# A nanobody against an Acidobacteriota helix-turn-helix protein, one mutation at a time

The surface this nanobody covers is mostly helical, with a short connecting loop and the target's C-terminal tail. It mixes hydrophobic side chains with acidic and basic ones. The target is a DNA binding HTH domain-containing protein from unclassified Acidobacteriota, and the sequence may be just one domain of it.

Target sequence: MKENLHQFVDKMIQSDFTVTETLELVEKVYIEKVLNYHKQNVSAAAKTMQIHRNTLMRKIKSLGIRE

Starting nanobody (VHH): EVQLVESGGGLVQPGGSLRLSCAASGRTSSLKAMAWFRQAPGQEREFVAGIRLSDGKTLYADSVRGRFTNSRDNSKNTLYLQMNSLRAEDTAVYYCAAANLSIFGKDIFEEMFSYWGQGTLVTVSS

Predicted structure:
């Protein structure tokens, strides 16, 4: 399936996900991909995301992102 | 880090029952959901049953509804899957999974889960 924002949001709505749940899943996947791009270098990933390293570390812990 | 260890798999005849266990250890206080997935040879891993840890709400794949029951023991951080009326198509490696996300909908996606066990084999054959 070709990815696009509307198809993703439609699926979330059809699956009865709340807005909060949808945003948490997106944030988890986004952070995982940025970390993978930087070979798990948290400082580099935080710089890419334009947030403080400590902020990213807290998000990693709260979202249950491995490493 | 959270570690998950499954047990209880084995060989069983059609119509039989098995009870799977998943023991969670490590930083388990942040967990908000646990689930069972399964993977048969040559197939993609599929959702079987999930449980929201805050209130015990459960969700089941249509293929197992009415036959499988999720339950948990909070004092032991253990998730159980009671599998009844087993069929040959239930043959698979069963994986326990856990997440810090509190997600409750009609569907469960693998991307929601961060911690995975090594799997336990269930074989249903005559």
């Amino acid at each position: 399936m070709k990815e696009n924002l509307h198809q993703f949001v439609d699926k979330m709505i059809q699956s009865d996900f709340t807005v909060t749940e949808t945003l948490e899943l997106v944030e988890k996947v986004y952070i995982e991909k940025v970390l993978n791009y930087h070979k798990q270098n948290v400082s580099a990933a935080a710089k890419t995301m334009q947030i403080h390293r400590n902020t990213l570390m807290r998000k990693i812990k709260s979202l249950g992102i491995r490493e | 880090e959270v570690q998950l260890v499954e047990s209880g798999g084995g060989l069983v005849q059609p119509g039989g029952s098995l009870r799977l266990s998943c023991a969670a250890s490590g930083r388990t206080s942040s967990l908000k959901a646990m689930a069972w997935f399964r993977q048969a040879p040559g197939q993609e891993r599929e959702f079987v049953a999930g449980i929201r840890l805050s209130d015990g709400k459960t969700l089941y794949a249509d293929s197992v509804r009415g036959r499988f029951t999720n339950s948990r023991d909070n004092s032991k951080n253990t998730l159980y899957l009671q599998m009844n009326s087993l069929r040959a198509e239930d043959t698979a490696v069963y994986y326990c999974a856990a997440a810090n996300l509190s997600i409750f909908g009609k569907d469960i996606f693998e991307e929601m889960f961060s911690y995975w066990g090594q799997g336990t084999l269930v074989t249903v054959s005559s």

All structures and binding outcomes here are computed predictions, not experimental measurements. Residues are numbered sequentially along each chain, without an antibody numbering scheme. Each candidate is made from the running best and compared with it, beginning with the starting nanobody, which the model cannot place on the target with confidence.

## Candidate 1

Putting lysine in place of the binder's Ile103, in CDR3, suggests essentially unchanged binding in the model. A branched hydrocarbon becomes a flexible, positively charged chain, but neither version docks reliably, so there are no contacts to compare. The starting design remains the running best.

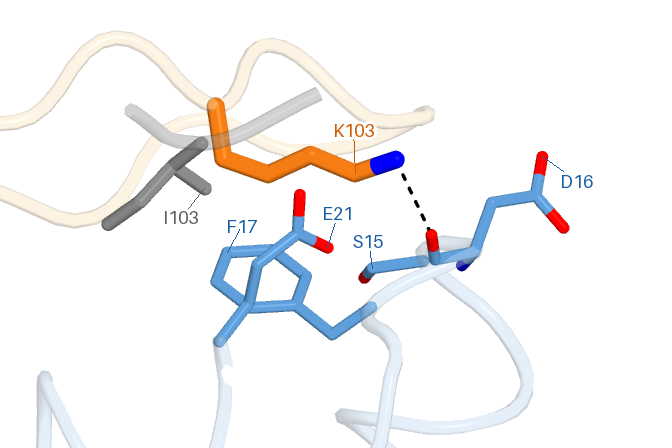
Lysine in place of Ile103 near target Ser15, Asp16, Phe17 and Glu21, with the old side chain gray, the new one orange and the target's residues blue. The close-ups each come from a single predicted structure, whose polar contacts are dashed; the text goes by what most predictions agree on, which may be fewer bonds.

## Candidate 2

This variant has tryptophan in place of Asn100 in CDR3, and its predicted affinity decreases relative to the running best. A small polar amide gives way to the bulkiest aromatic side chain. Size may be the problem, but with both placements uncertain, no contact explains the drop. Asn100 stays.

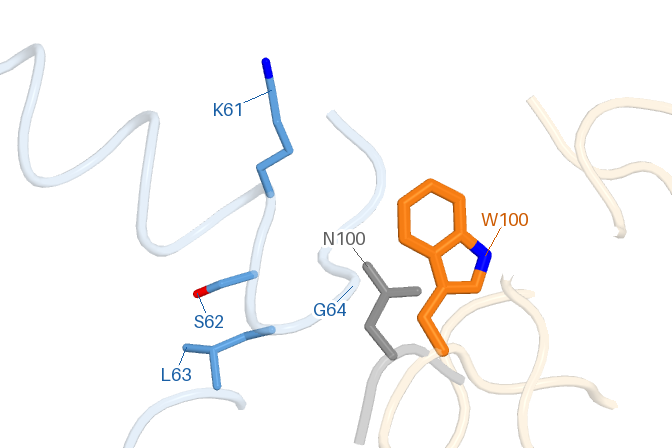
Tryptophan in place of Asn100, with target Lys61, Ser62, Leu63 and Gly64.

## Candidate 3

With glutamine in place of Tyr115, at the end of CDR3, the computed affinity hardly moves. The binder trades an aromatic ring for a flexible amide and still has no dependable position on the target. The mutation is not carried forward.

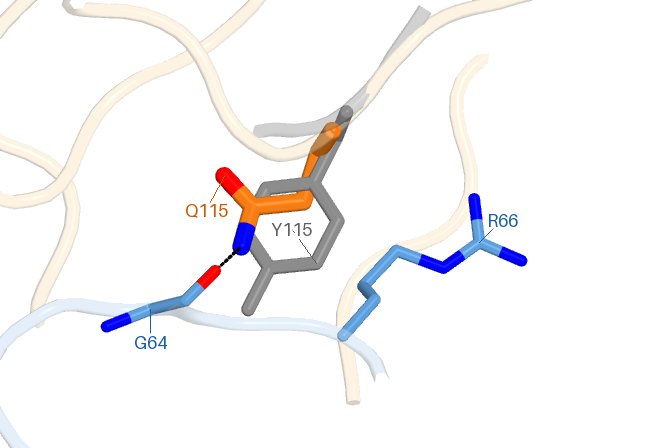
Glutamine in place of Tyr115, with target Gly64 and Arg66.

## Candidate 4

Modelling tyrosine in place of the binder's Asn100 suggests about the same binding as before. Tyrosine is smaller than tryptophan and offers a hydroxyl, but the docking is again too uncertain to say why the two fare differently. The starting design stands.

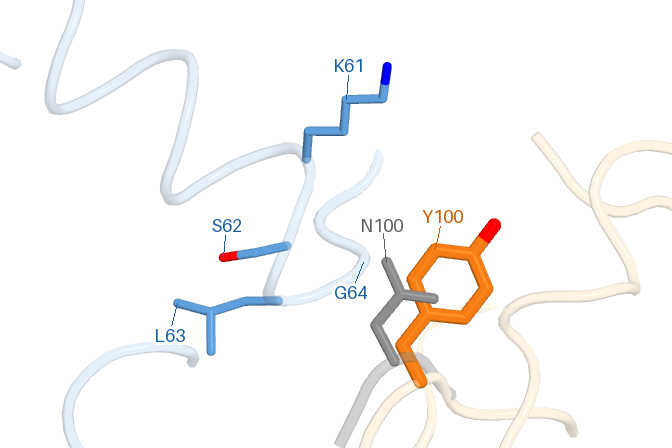
Tyrosine in place of Asn100, with target Lys61, Ser62, Leu63 and Gly64.

## Candidate 5

With glycine in place of Ser114 in CDR3, predicted affinity increases, and this becomes the running best. The nanobody now settles into a confident position, in which Gly114 only grazes the target's Lys28, Gly64 and Arg66. Such light contact is unlikely to explain the gain. More plausibly, losing the side chain frees up room or lets the loop take a shape that fits the target.

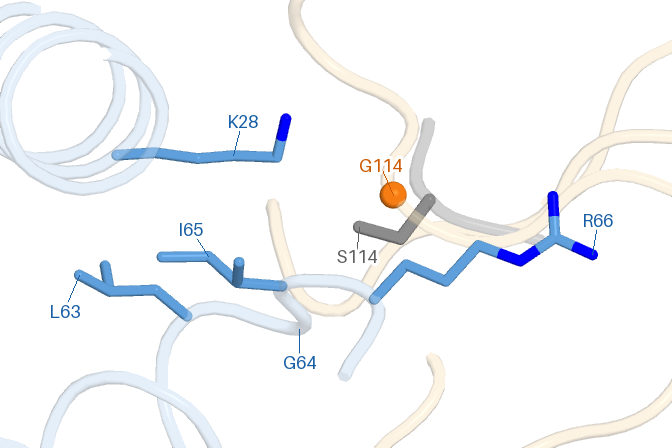
Glycine in place of Ser114, with target Lys28, Leu63, Gly64, Ile65 and Arg66.

## Candidate 6

With leucine in place of the binder's Tyr115, the expected affinity moves sharply downward. In the running best, the tyrosine lies against the target's Gly64, while the leucine variant cannot be placed reliably. Glycine leaves its backbone exposed, which probably suits a flat ring better than a branched chain. Glutamine's earlier tie came when there was no settled interface to lose. Tyr115 stays.

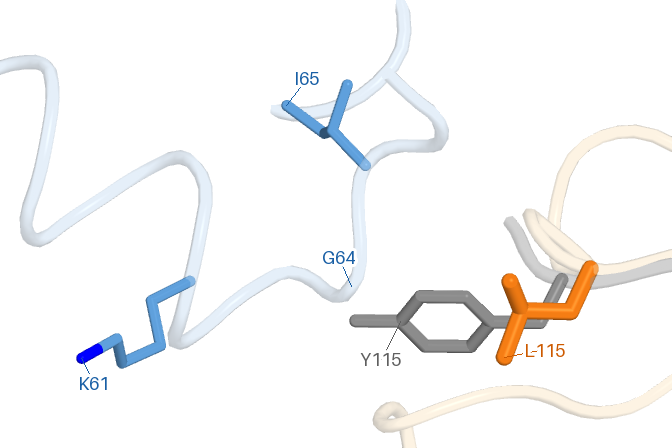
Leucine in place of Tyr115, with target Lys61, Gly64 and Ile65.

## Candidate 7

Modelling asparagine in place of Gly105 in CDR3 suggests better binding to the target. The glycine only brushes the target's Ser15 and Asp16, whereas the asparagine rests on Phe17 and hydrogen bonds to Glu21. A neutral amide is a natural donor for a carboxylate, and the new contacts seem to outweigh the binder's Leu101 losing its packing on target Leu25. Asn105 joins Gly114 in the running best.

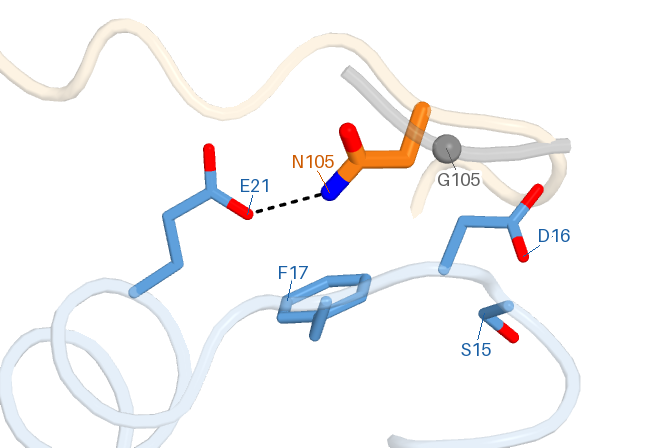
Asparagine in place of Gly105, with target Ser15, Asp16, Phe17 and Glu21.

## Candidate 8

This variant carries glycine in place of Leu101 in CDR3, and its predicted affinity falls far below the running best. The leucine packs against the target's Lys28 and Leu63, and without it the docking becomes uncertain. Leu63 and the hydrocarbon stem of Lys28 offer a greasy surface that glycine cannot cover, and the loop may also become too floppy. Leu101 is kept.

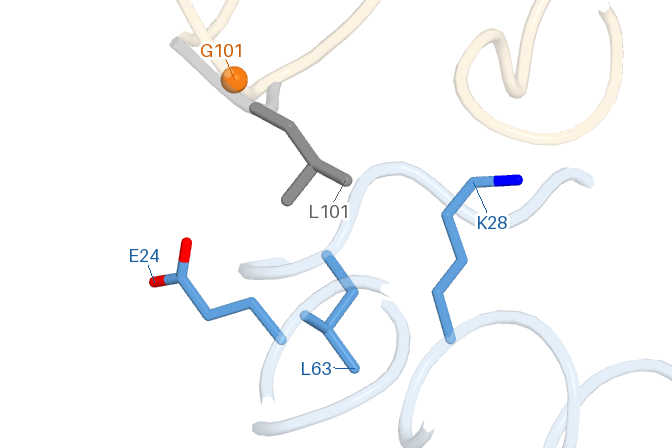
Glycine in place of Leu101, with the variant laid onto the earlier design's pose beside target Glu24, Lys28 and Leu63.

## Candidate 9

With aspartate in place of the binder's Asn105, the computed affinity drops steeply. The asparagine touches target Phe17 and hydrogen bonds to Glu21, but the aspartate variant finds no convincing placement. The two side chains are nearly the same shape, so the likely cause is chemical: a hydrogen bond donor becomes a negative charge next to an acidic residue. Asn105 stays.

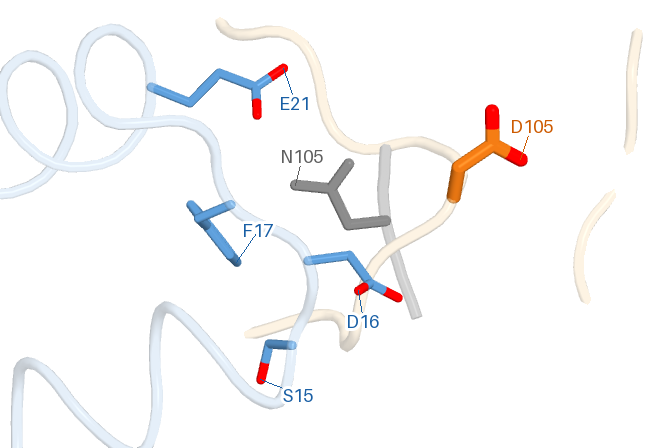
Aspartate in place of Asn105, with target Ser15, Asp16, Phe17 and Glu21.

## Candidate 10

Modelling glycine in place of the binder's Ile103 suggests much poorer binding. The isoleucine sits against the target's Phe17 and Glu21, and removing it costs the model its confidence in the complex. The exposed Phe17 ring probably needs a nonpolar partner here. The running best is unchanged.

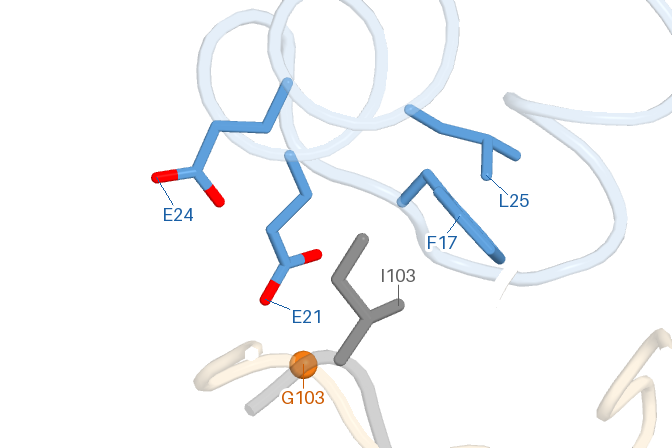
Glycine in place of Ile103, with the variant laid onto the earlier design's pose beside target Phe17, Glu21, Glu24 and Leu25.

## Candidate 11

Lysine in place of Ile103 returns, now alongside Gly114 and Asn105, and predicted affinity decreases greatly. Lysine might seem a good partner for the target's Glu21, but the isoleucine's packing on Phe17 and Glu21 gives way to no reliable docking at all. Nonpolar bulk apparently matters more here than opposite charge. The same mutation probably looked harmless in candidate 1 because that design had no defined interface to disrupt. Ile103 is retained.

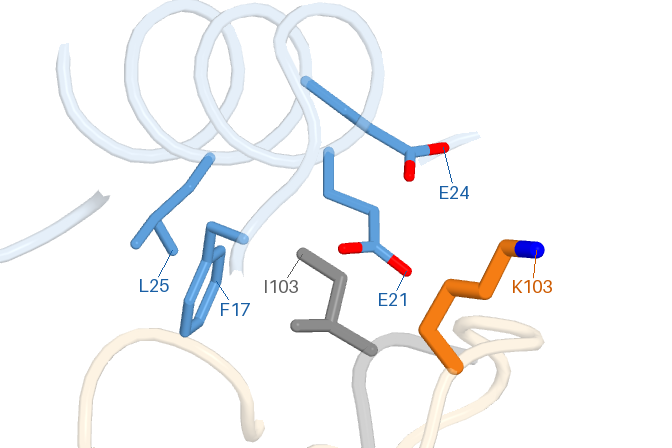
Lysine in place of Ile103, with target Phe17, Glu21, Glu24 and Leu25.

## Candidate 12

With tyrosine in place of Asn100, this time on the running best with both accepted mutations, the expected affinity moves far downward. The asparagine hydrogen bonds to the backbone of target Lys61 and nestles against Gly64, while the tyrosine variant has no settled position. A short amide can approach backbone closely where a large ring probably cannot. That fits tryptophan's earlier loss too, and tyrosine's earlier tie was between two poorly docked designs. Asn100 stays.

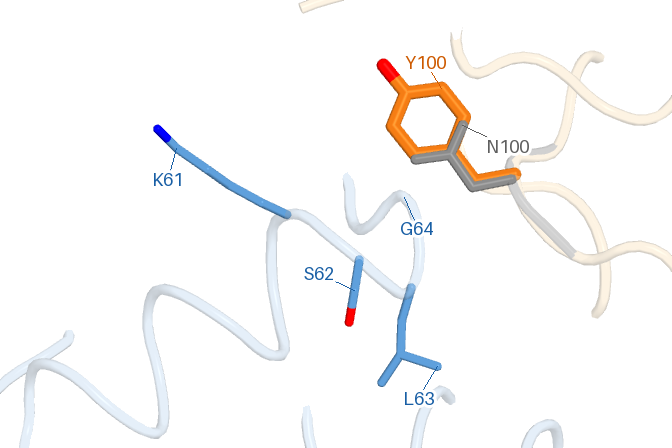
Tyrosine in place of Asn100, with target Lys61, Ser62, Leu63 and Gly64.

## Candidate 13

Putting glycine in place of Phe109 in CDR3 suggests far weaker binding in the model. The phenylalanine covers the target's Lys11, Met12 and Phe17, and the complex becomes uncertain once it is gone. A lysine stem, a methionine and an aromatic ring make a good hydrophobic bed for a phenyl group, so the loss of that burial is the likely explanation. Phe109 is kept.

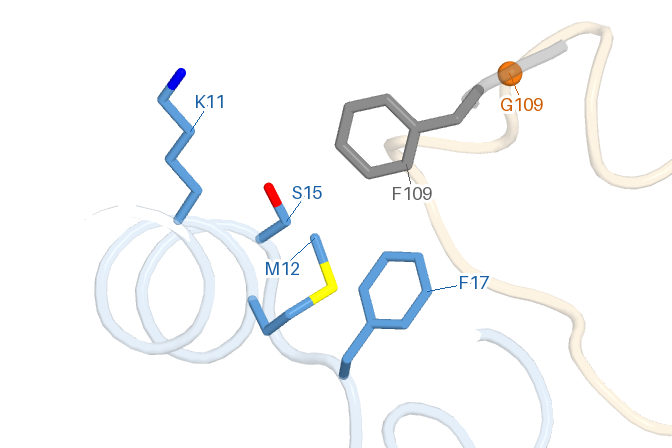
Glycine in place of Phe109, with target Lys11, Met12, Ser15 and Phe17.

## Candidate 14

This variant has tyrosine in place of Phe113 in CDR3, and its computed affinity is lower than that of the running best. Either ring makes only glancing contact with target Lys28. Elsewhere, the binder's Asn105 gains a hydrogen bond to the backbone of target Asp16, and its Phe109 leaves target Lys11 and picks up Leu25. The added hydroxyl may nudge the loop, but these contacts do not clearly explain the decline. Phe113 stays.

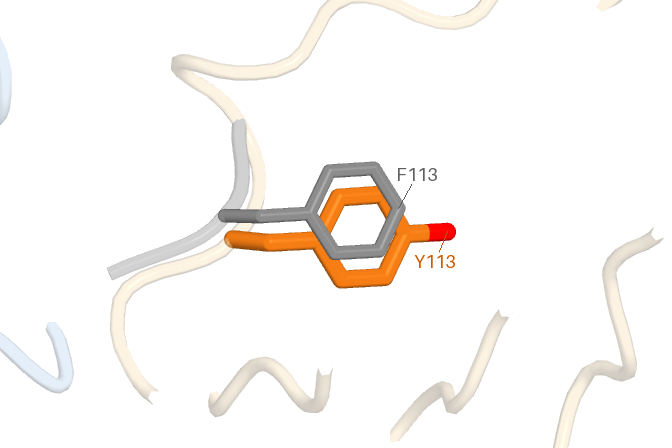
Tyrosine in place of Phe113, with no target residue close enough to be drawn.

## Candidate 15

With tyrosine in place of the binder's Ile103, the predicted affinity moves upward. The tyrosine keeps the packing on target Phe17 and Glu21 and also reaches Glu24, which it both touches and hydrogen bonds to. The binder's Leu101 loses its contact with target Lys28. Unlike glycine or lysine, tyrosine supplies a broad nonpolar face with a polar tip, which plausibly suits an aromatic ring bordered by acids. Tyr103 enters the running best.

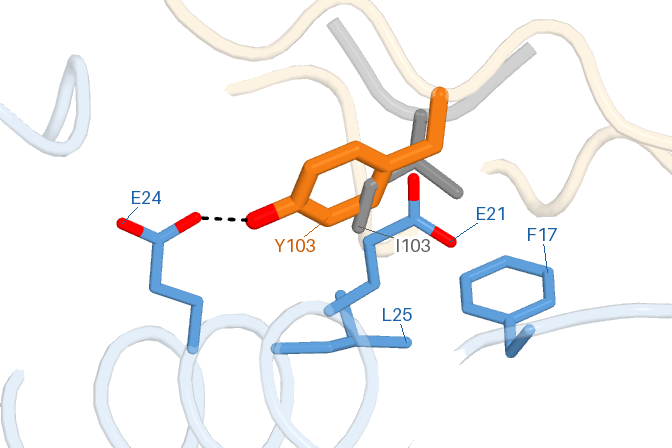
Tyrosine in place of Ile103, with target Phe17, Glu21, Glu24 and Leu25.

## Candidate 16

Modelling serine in place of the binder's Asn105 suggests poorer binding to the target. In the running best, the asparagine contacts the target's Asp16 and Phe17 and hydrogen bonds to Glu21. Serine keeps only the Asp16 contact, probably because it is too short to reach the others. Taken with glycine and aspartate, this points to a need for both reach and a neutral donor. Asn105 stays.

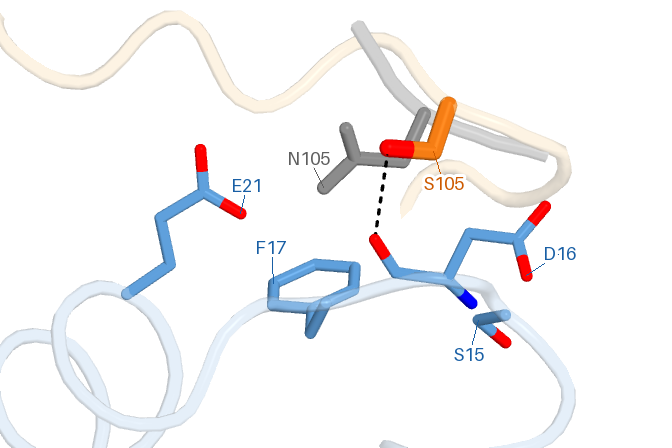
Serine in place of Asn105, with target Ser15, Asp16, Phe17 and Glu21.

## Candidate 17

This variant puts methionine in place of Ala99 in CDR3, and predicted affinity increases. Neither residue makes consistent contact with the target, so the effect looks indirect. The binder's Asn100 now packs on target Leu63, and its Leu101 regains Leu25 and Lys28. In exchange, Tyr103 loses its packing and hydrogen bond with target Glu24, and Asn105 leaves target Asp16. The larger side chain may brace the loop so that it sits better on the hydrophobic patch. Met99 is carried into the running best.

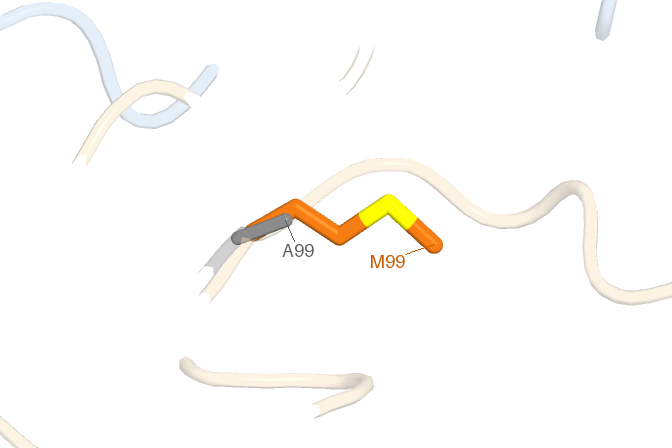
Methionine in place of Ala99, with no target residue close enough to be drawn.

## Candidate 18

With asparagine in place of Asp107 in CDR3, the expected affinity stays about level. Both side chains rest against the target's Ser15 and hydrogen bond to it. A serine hydroxyl can pair with either a carboxylate or an amide, so the charge seems dispensable here. The running best keeps Asp107.

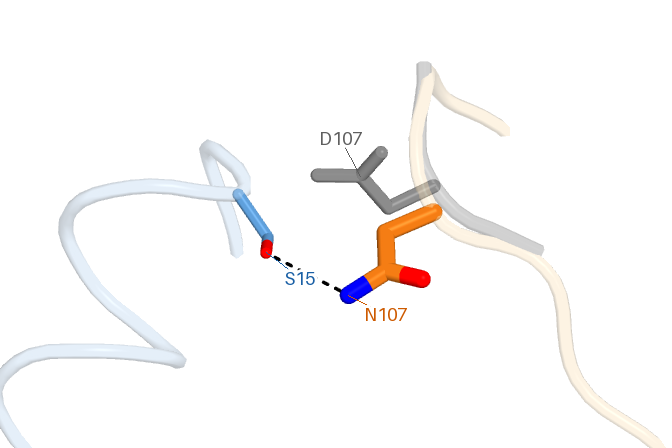
Asparagine in place of Asp107, with target Ser15.

## The final design

The overall best is candidate 17, which carries Met99, Tyr103, Asn105 and Gly114. It is predicted to bind far better than the starting nanobody, and its modelled interface is confident.

Final sequence: EVQLVESGGGLVQPGGSLRLSCAASGRTSSLKAMAWFRQAPGQEREFVAGIRLSDGKTLYADSVRGRFTNSRDNSKNTLYLQMNSLRAEDTAVYYCAAMNLSYFNKDIFEEMFGYWGQGTLVTVSS

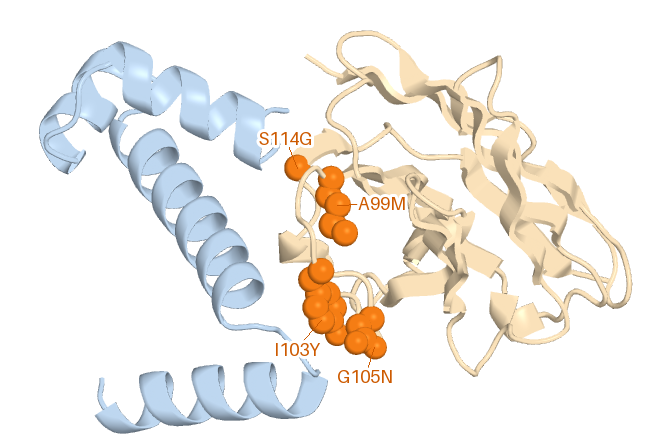
The whole final complex, with the target pale blue, the binder pale orange and the side chains that differ from the start shown as orange spheres.

## What this target wants from a binder

The predictions favor a CDR3 that covers two hydrophobic patches. At the target's Phe17, they favor aromatic rings at binder positions 103 and 109, with Tyr103 also lying on Glu21 and hydrogen bonding to the Ser15 backbone, and Phe109 also touching Lys11. At the target's Leu25, Lys28 and Leu63, they favor a nonpolar side chain such as the binder's Leu101. Beside the target's Lys61 and Gly64, the preferred partners are a compact amide at 100 and a flat ring at 115.

Polar contacts complete the modelled interface. The binder's Ser102 hydrogen bonds to target Glu24, Asp107 to Ser15, and the Glu111 backbone to Lys28. Its Lys106 and framework Glu1 form salt bridges with target Asp16 and Arg66 respectively, while Arg27 in CDR1 sits near the like-charged target Lys61. Of these binder positions only 107 is varied, and it accepts asparagine too.

The predictions also favor glycine at 114 and methionine at 99, probably for loop shape, and asparagine at 105, although its earlier contacts are not among those of the final model. They argue against glycine at 101, 103 or 109, lysine at 103, aspartate or serine at 105, large rings at 100, tyrosine at 113 and leucine at 115.